Editing a nanobody against dynein light chain

The target is dynein light chain from Eucestoda: MSYVKAKVNQSDMKESMQQEVVDICAQIMCDPEITPVQVATEVRKYFDEHHGASWTCIVGRDFSSSFAYEKKKHISLDIGGQQILLFKSA

The starting binder is a nanobody, numbered sequentially along its chain: EVQLVESGGGLVQPGGSLTLSCAASGSISSFLIMAWYRQAPGKKRELVAGIAIDGGTLYMDSVKGRFTISRDNAKNSVYLQMNSLRAEDTAVYYCAALPRGGNDFDYWGQGTLVTVSS

Computed backbone of the complex, before any changes:
């Protein structure tokens, strides 16, 4: 299995939740054919199921955003050549 | 059912400008985020810019300062103003929408081609 190194860019999540995000993203991205949009969908579905509804996930390269989000429910990370933004909408 | 229709693509010289439009058949206030993606030949579709219902924006770093996303709720439209165009901006540009409560980009337009060539 390829080693996929993650870098958390910014987050207000608890450390354990940040690790959970990293672990889930790495697992989903093991599929070499998966697209950025599909990664976003699978990450969002996981968090809706395990952490309550209204999560939003956006995957792209080297972007910045000014979206509003619920406190303690925001993370931006780089993993596998992608940037992943995950946050919970009110 | 909502449909998205892009327009405004064309051939333009490097350094030129284009405005892309995305008209929705329903109210754009039903979407949490509207976004522009692009796909160049041989590459995967990539996020370019986005605008949230609360007015927050997103830009990929390579277009920030050159592209501006905006929306007009009265016209049910989202726009991408593209200035200082470069050859690497050549792509088919797609409008996409992420519905409130849906939380995925479920709606996509057919695309409009932008070619930047001297």
């Amino acid at each position: 299995m390829s080693y996929v190194k993650a870098k958390v860019n910014q987050s207000d999540m608890k450390e354990s939740m940040q690790q959970e995000v990293v672990d889930i993203c790495a697992q989903i991205m093991c599929d070499p054919e998966i697209t950025p949009v599909q990664v976003a969908t699978e990450v969002r579905k996981y968090f809706d199921e395990h952490h309550g509804a209204s999560w939003t996930c956006i995957v792209g390269r080297d972007f910045s955003s000014s979206f509003a989000y619920e406190k303690k429910k925001h993370i931006s990370l780089d993993i596998g050549g992608q940037q992943i933004l995950l946050f919970k909408s009110a | 059912e909502v449909q998205l229709v892009e327009s405004g693509g064309g051939l333009v010289q490097p350094g030129g400008s284009l405005t892309l439009s995305c008209a929705a058949s329903g109210s754009i206030s039903s979407f949490l985020i509207m976004a522009w993606y692009r796909q160049a030949p041989g590459k995967k579709r990539e996020l370019v810019a986005g605008i949230a219902i609360d007015g927050g924006t997103l830009y990929m770093d390579s277009v920030k300062g050159r592209f501006t996303i905006s929306r007009d709720n009265a016209k049910n439209s989202v726009y991408l103003q593209m200035n200082s165009l470069r050859a690497e901006d050549t792509a088919v540009y797609y409008c996409a929408a992420l519905p409130r409560g849906g939380n995925d980009f479920d709606y996509w337009g057919q695309g409009t081609l932008v070619t930047v060539s001297s």

All structures and binding effects described here are predicted by computer, not measured in a laboratory.

Q: Is N103D/D104W, in the CDR3 loop, likely to make the binder stickier toward the target?

A: No, likely much less sticky. In the starting design, binder N103 hydrogen-bonds through its backbone to target R44, while binder D104 forms a salt bridge with that helical arginine and rests against target T41. The variant has no reliable pose. Losing the bridge is a plausible cause, though the two edits are not separated. The starting design stays as the template, the best design so far, on which each step builds.

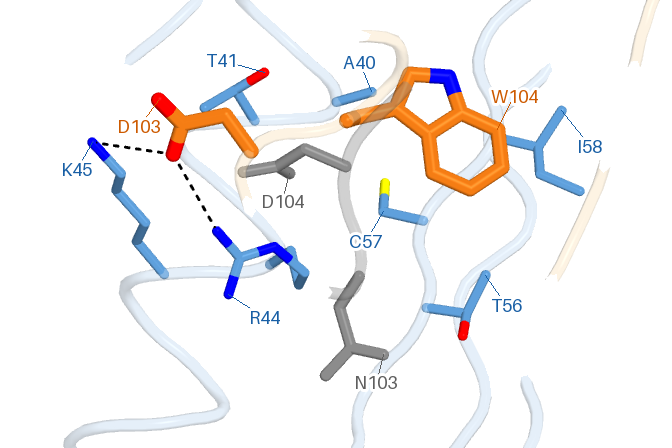
N103D/D104W is shown near target T41, R44 and T56, with old side chains in gray, new ones in orange and target residues in blue. Only one of the repeated predictions is pictured each time, with dashes for its possible hydrogen bonds; only those that persist from model to model count as bonds in the text.

Q: Please excuse the basic question, but what does L98F do to predicted affinity?

A: It reduces it. Binder L98, in CDR3, only grazes target T56, and phenylalanine finds no lasting partner. Elsewhere, binder D104 and E46 lose their salt bridges to target R44 and R61, respectively. Binder D106 picks up target T41 and R44, and binder Y37 meets target V37, but this rearrangement apparently does not compensate.

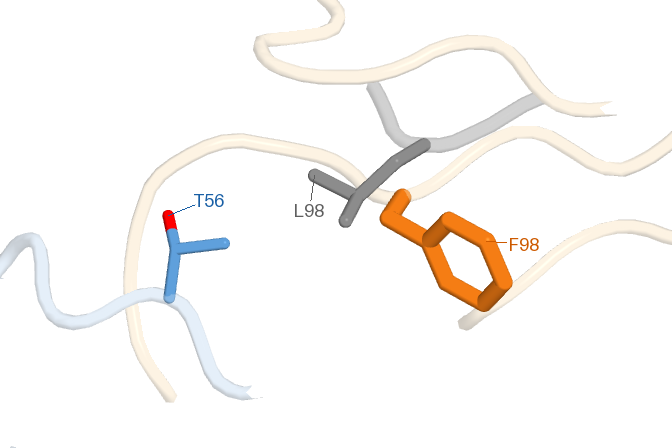
L98F is shown beside target T56.

Q: Tell me plainly, does L32H/G56L help or harm binding?

A: It harms predicted binding badly. In the template, binder L32 in CDR1 leans on target S89, and binder G56 in CDR2 skims target S66 and F67. The variant cannot be placed with confidence. Leucine may crowd a turn suited to glycine, but either edit could be responsible.

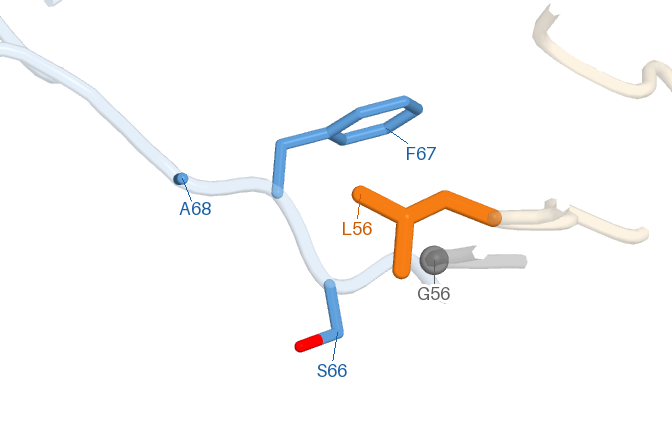
G56L is shown with target S66, F67 and A68.

Q: Is A52I/Y59R likely to give a stickier binder?

A: No, likely a far less sticky one. In the template's CDR2, A52 sits against target F67 and Y59 pairs its backbone with target S64. No dependable pose emerges after the edits, so extra bulk beside the phenylalanine and a disturbed backbone pairing both remain possible explanations.

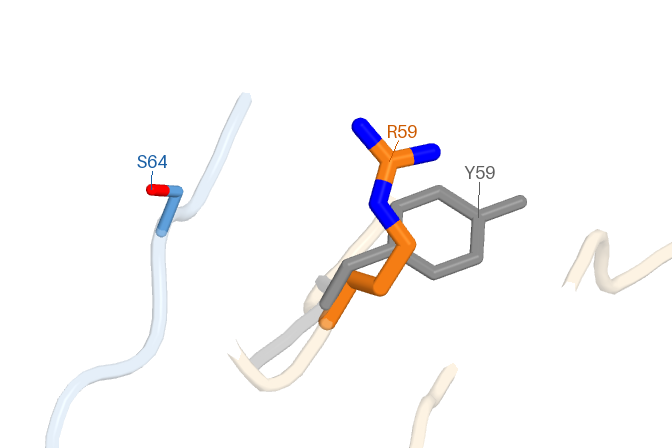
Y59R is shown beside target S64.

Q: What does D54Y do to affinity for the target?

A: It sharply reduces predicted affinity. Binder D54, in CDR2, makes only glancing contact with target A68, yet the tyrosine variant has no convincing bound arrangement. The contacts do not explain so large a loss.

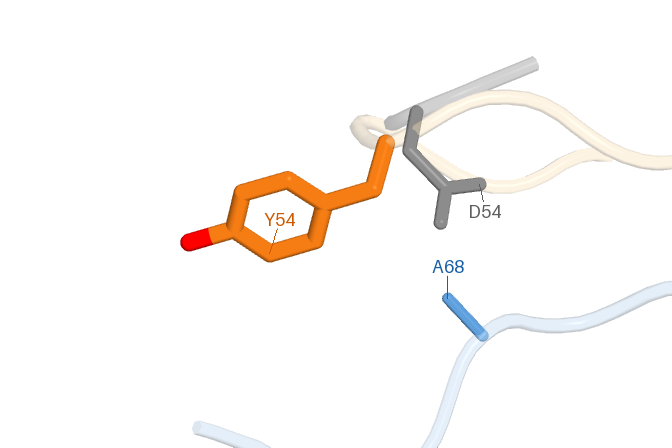
D54Y is overlaid on the template's pose near target A68.

Q: Does D104P help or harm the binder?

A: It greatly harms modelled binding. Binder D104 lies against target T41 and R44, pairing its negative charge with the arginine, and the proline variant yields no trustworthy pose. Proline removes the charge and restricts the backbone, and both changes may matter.

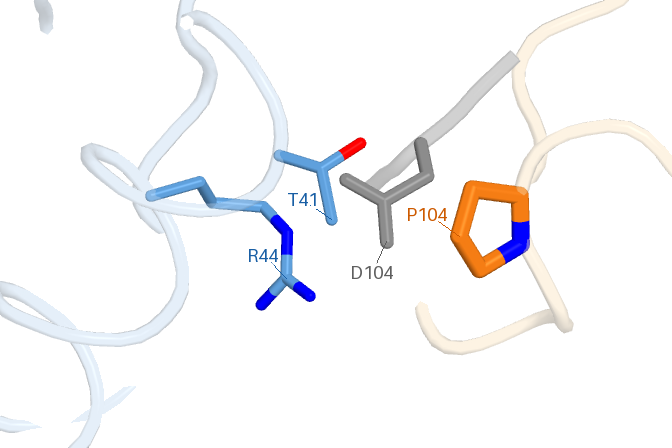
D104P is overlaid on the template's pose with target T41 and R44.

Q: Should L58D/L98G make the binder cling more tightly?

A: No, it is expected to cling far less tightly. Binder L58, in CDR2, nestles among target I58, F63, S65 and F67, whereas binder L98 hardly reaches target T56. The variant's placement is uncertain. Burying a charge in that mostly hydrophobic patch is probably costly, though the glycine edit may contribute.

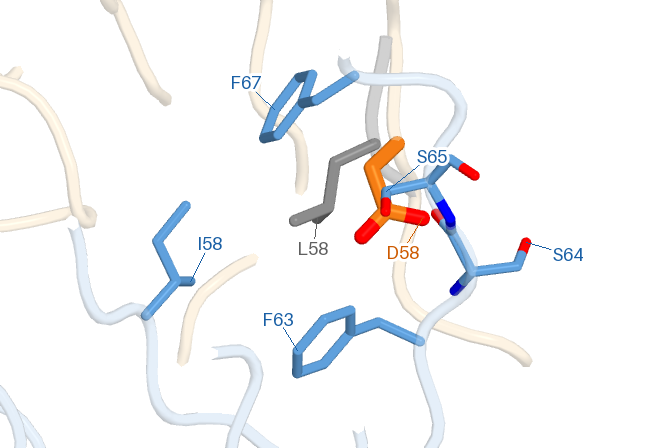
L58D is overlaid on the template's pose among target I58, F63, S65 and F67.

Q: May I ask what L32D/L58I does to affinity?

A: It lowers computed affinity steeply. The template's L32 touches target S89 and its L58 occupies the patch around target F63 and F67, but the variant has no credible pose. Isoleucine branches closer to the backbone than leucine and may fit poorly, or the new charge at binder position 32 may be unwelcome.

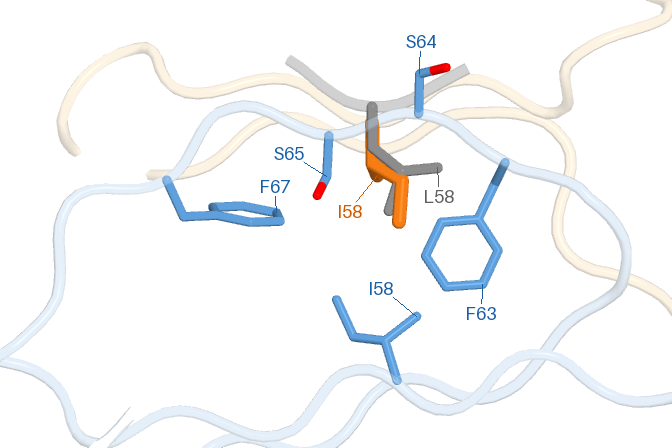
L58I is shown among target I58, F63, S65 and F67.

Q: In plain terms, does D104T help or harm?

A: It harms predicted binding. Threonine keeps contact with target T41 and adds a hydrogen bond to it, but cannot replace aspartate's salt bridge to target R44. The bridge from binder E46 to target R61 also goes. New contacts from binder I33 to target I58 and from the binder's G102 backbone to target R44 seem insufficient to repay the lost charge pairs.

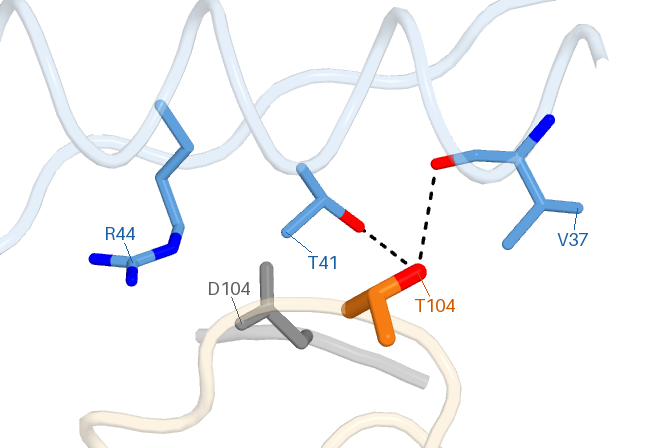
D104T is shown with target V37, T41 and R44.

Q: Is T57N likely to make the binder stickier?

A: Yes, likely stickier, and this design becomes the template. Binder position 57, in CDR2, hydrogen-bonds through its backbone to target S66 in the same way before and after. Asparagine might suit the local backbone shape better than threonine, but the contacts themselves do not account for the gain.

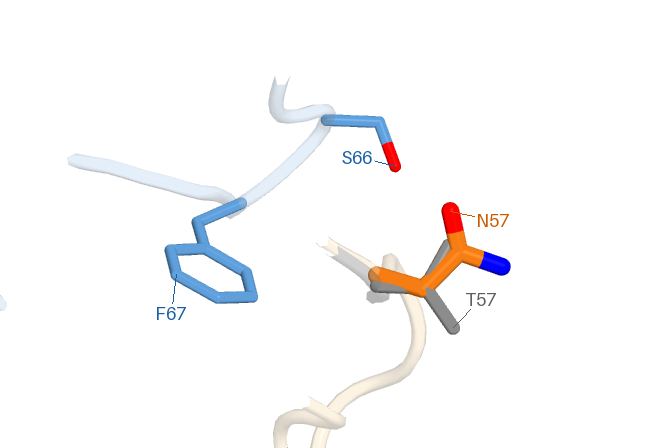
T57N is shown beside target S66 and F67.

Q: Forgive a simple question, but how does Y59I affect affinity?

A: It reduces predicted affinity greatly. Isoleucine preserves tyrosine's backbone pairing with target S64, and binder D61 gains contacts with target F63 and S64. However, binder N57 loses one hydrogen bond to target S66, and binder D104 no longer lies snugly against target R44. Tyrosine may help shape the binding surface even though its direct contact uses only the backbone.

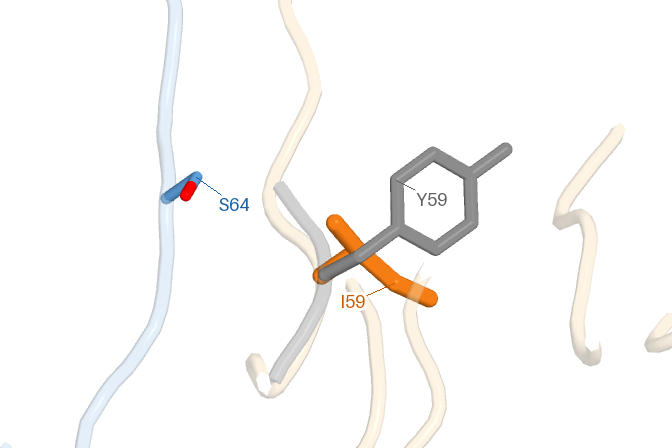
Y59I is shown beside target S64.

Q: Tell me directly, does A52L/N57D help or harm?

A: It harms modelled binding severely. Binder L52 meets target F67 as alanine does, and binder D57 retains the backbone pairing with target S66. Binder I33, though, shifts from target F67 to target I58, while binder L32 and L47 gain contacts with target T56 and F63, respectively. The larger leucine may displace its neighbor, or the added charge may be at fault. More contacts need not mean a better fit.

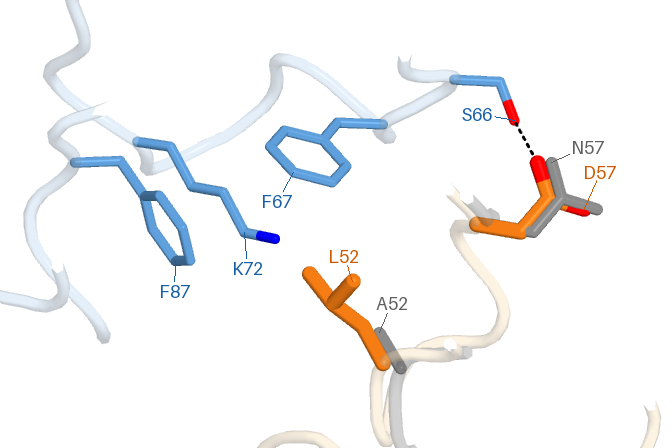
A52L/N57D is shown with target S66, F67, K72 and F87.

Q: Is D104W on its own likely to tighten the binder's hold?

A: No, the predicted hold is much weaker. Aspartate's contacts with target T41 and R44 give way to a complex that cannot be modelled reliably. Tryptophan is therefore damaging even without the N103D of the first step, probably because a large neutral ring cannot supply the charge that suits the arginine.

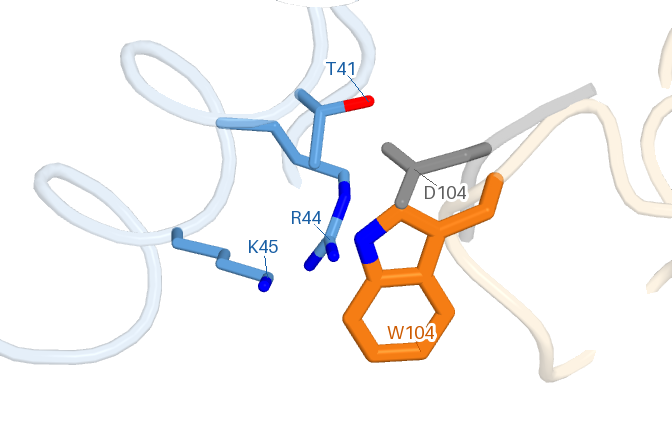
D104W is overlaid on the template's pose near target T41, R44 and K45.

Q: What happens to affinity with I33W/Y59E?

A: It is predicted to fall a long way. In the template, I33 of CDR1 presses on target F67, and binder Y59 pairs with the backbone of target S64. The variant settles into no clear pose. Tryptophan could be too bulky here, but Y59I already suggests that giving up the tyrosine is costly by itself.

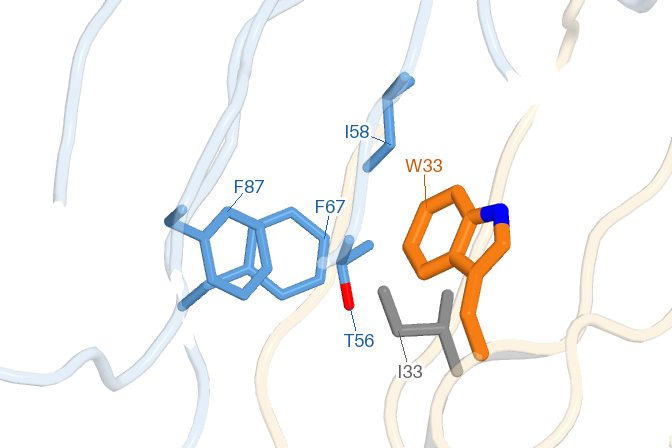
I33W is shown among target T56, I58, F67 and F87.

Q: Put simply, is G102L a help or a harm?

A: A harm to predicted binding. Binder G102, in CDR3, lightly brushes target R44, D48, S54, W55 and T56. Leucine settles against target D48, and binder L32 and I33 gain contacts with target T56 and I58, respectively. But binder D104 loses both its packing and its salt bridge with target R44, which appears to be a poor exchange.

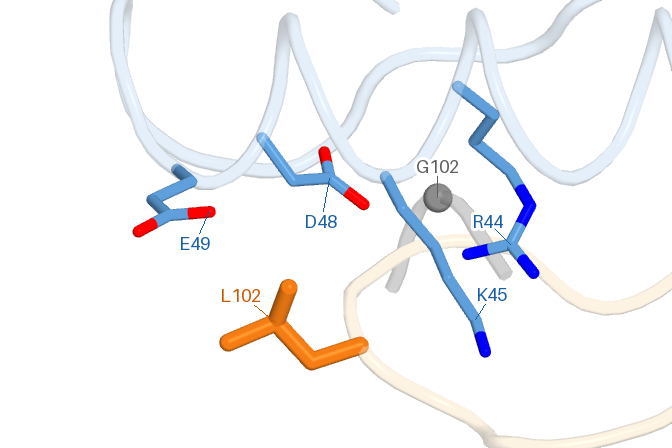
G102L is shown near target R44 and D48, with the template laid onto the new pose.

Q: Is L32Y/N103S likely to make the binder stickier toward the target?

A: Yes, likely much stickier. Where binder L32 rests only on target S89, tyrosine spreads across target T56, F87 and S89 and hydrogen-bonds to the serine. Binder N103 only skirts target R44 and W55 in this template, whereas S103 makes a backbone hydrogen bond to the arginine. Binder G102 also gains a backbone pairing with target W55. A broad ring with a polar tip and a better-seated CDR3 may both contribute, and this step cannot divide the credit. Both edits join T57N in the template.

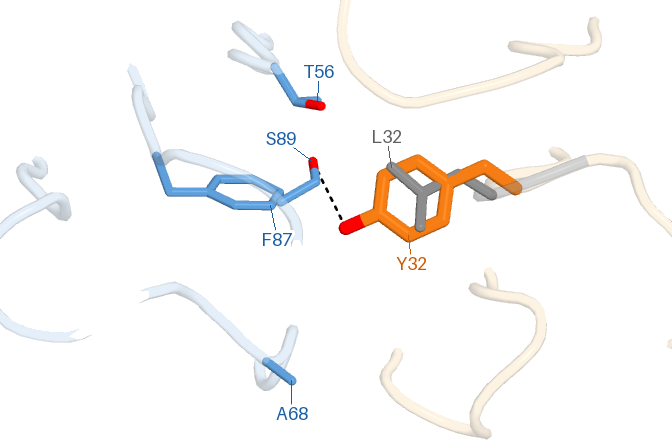
L32Y is shown with target T56, A68, F87 and S89.

Q: Another basic question: what does Y32D/G101R do to affinity?

A: It cuts computed affinity heavily. Aspartate gives up tyrosine's broad contact with target T56, F87 and S89, leaving just a faint touch on the serine. Binder G101 lies lightly along target S54, W55, T56 and S89, and arginine finds no stable partner in its place. Binder G102 also loses its pairing with target W55, and binder D104 its packing against target R44. Either edit could be unseating CDR3.

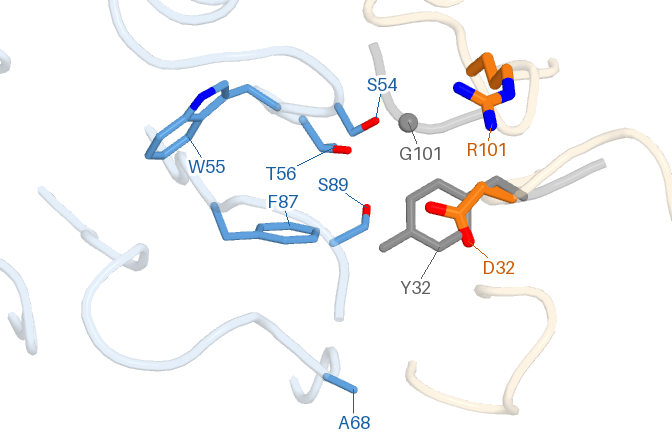
Y32D/G101R is shown with target W55, T56, F87 and S89.

Q: Tell me plainly, does G102S help or harm?

A: It does great harm to predicted binding. Serine keeps glycine's backbone hydrogen bond to target R44 but loses the one to target W55. Binder D104 loses its salt bridge and packing with target R44, binder Y32 loses its hydrogen bond to target S89, and binder D61 comes close to the like charge of target D62. Together with G102L, this suggests that the loop needs glycine's small size or flexibility.

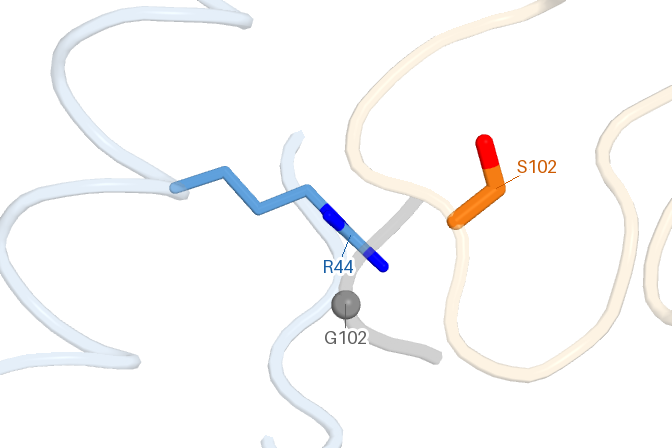
G102S is shown beside target R44, with the template laid onto the new pose.

Q: Would D104H be expected to make the binder stickier?

A: No, likely far less sticky. Binder D104 contacts target T41 and bridges to target R44, while the histidine variant has no well-defined pose. Histidine is larger and offers no negative charge, so the likely explanation is again the missing partner for the arginine.

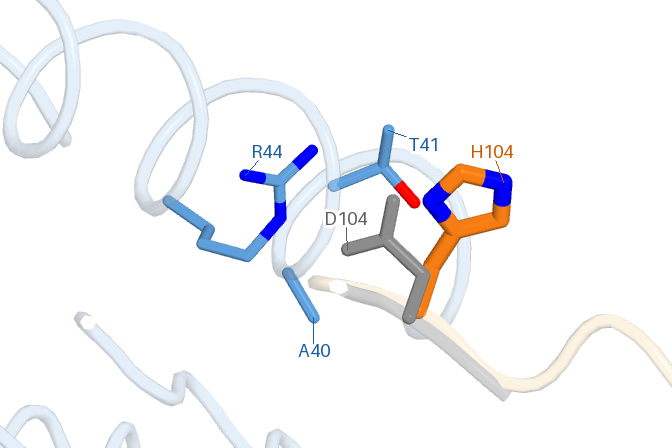
D104H is overlaid on the template's pose near target A40, T41 and R44.

The best design overall carries L32Y/T57N/N103S, has a confidently modelled interface and is predicted to bind far better than the start: EVQLVESGGGLVQPGGSLTLSCAASGSISSFYIMAWYRQAPGKKRELVAGIAIDGGNLYMDSVKGRFTISRDNAKNSVYLQMNSLRAEDTAVYYCAALPRGGSDFDYWGQGTLVTVSS

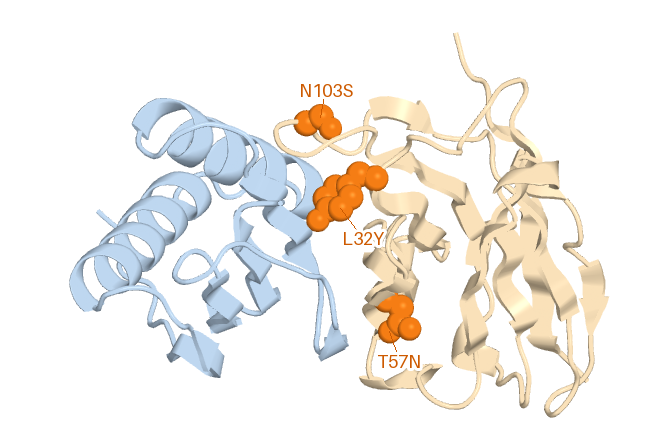
The final complex is shown with the target in pale blue, the binder in pale orange and the L32Y/T57N/N103S side chains as orange spheres.

Q: What does this target want from a binder?

A: The predictions favor a CDR3 fitted closely around target R44. That means aspartate at binder position 104 for the salt bridge, since threonine, proline, tryptophan and histidine all fare worse, and glycine at 102, whose backbone bonds to target R44 and W55. They also favor serine at binder position 103 together with tyrosine at 32, which covers target T56, F87 and S89, though these are supported only as a pair.

Along target D62, S64 and S66, the models favor backbone pairing by binder D61, Y59 and N57, respectively. Side chains still matter there: asparagine outperforms threonine at 57, and tyrosine outperforms isoleucine at 59. Nearby, the nonpolar binder residues I33, A52 and L58 gather around target F67. Every step that alters them loses ground, although each includes a second edit. The binder's framework adds a salt bridge from E46 to target R61 and a contact from W108 to target V37, neither tested by an edit.

The predictions argue most clearly against removing the binder's charge at 104 or adding a side chain at 102. They also disfavor tyrosine at binder position 54 and phenylalanine at 98 and, more tentatively, aspartate at 32 or 58 and extra bulk around target F67.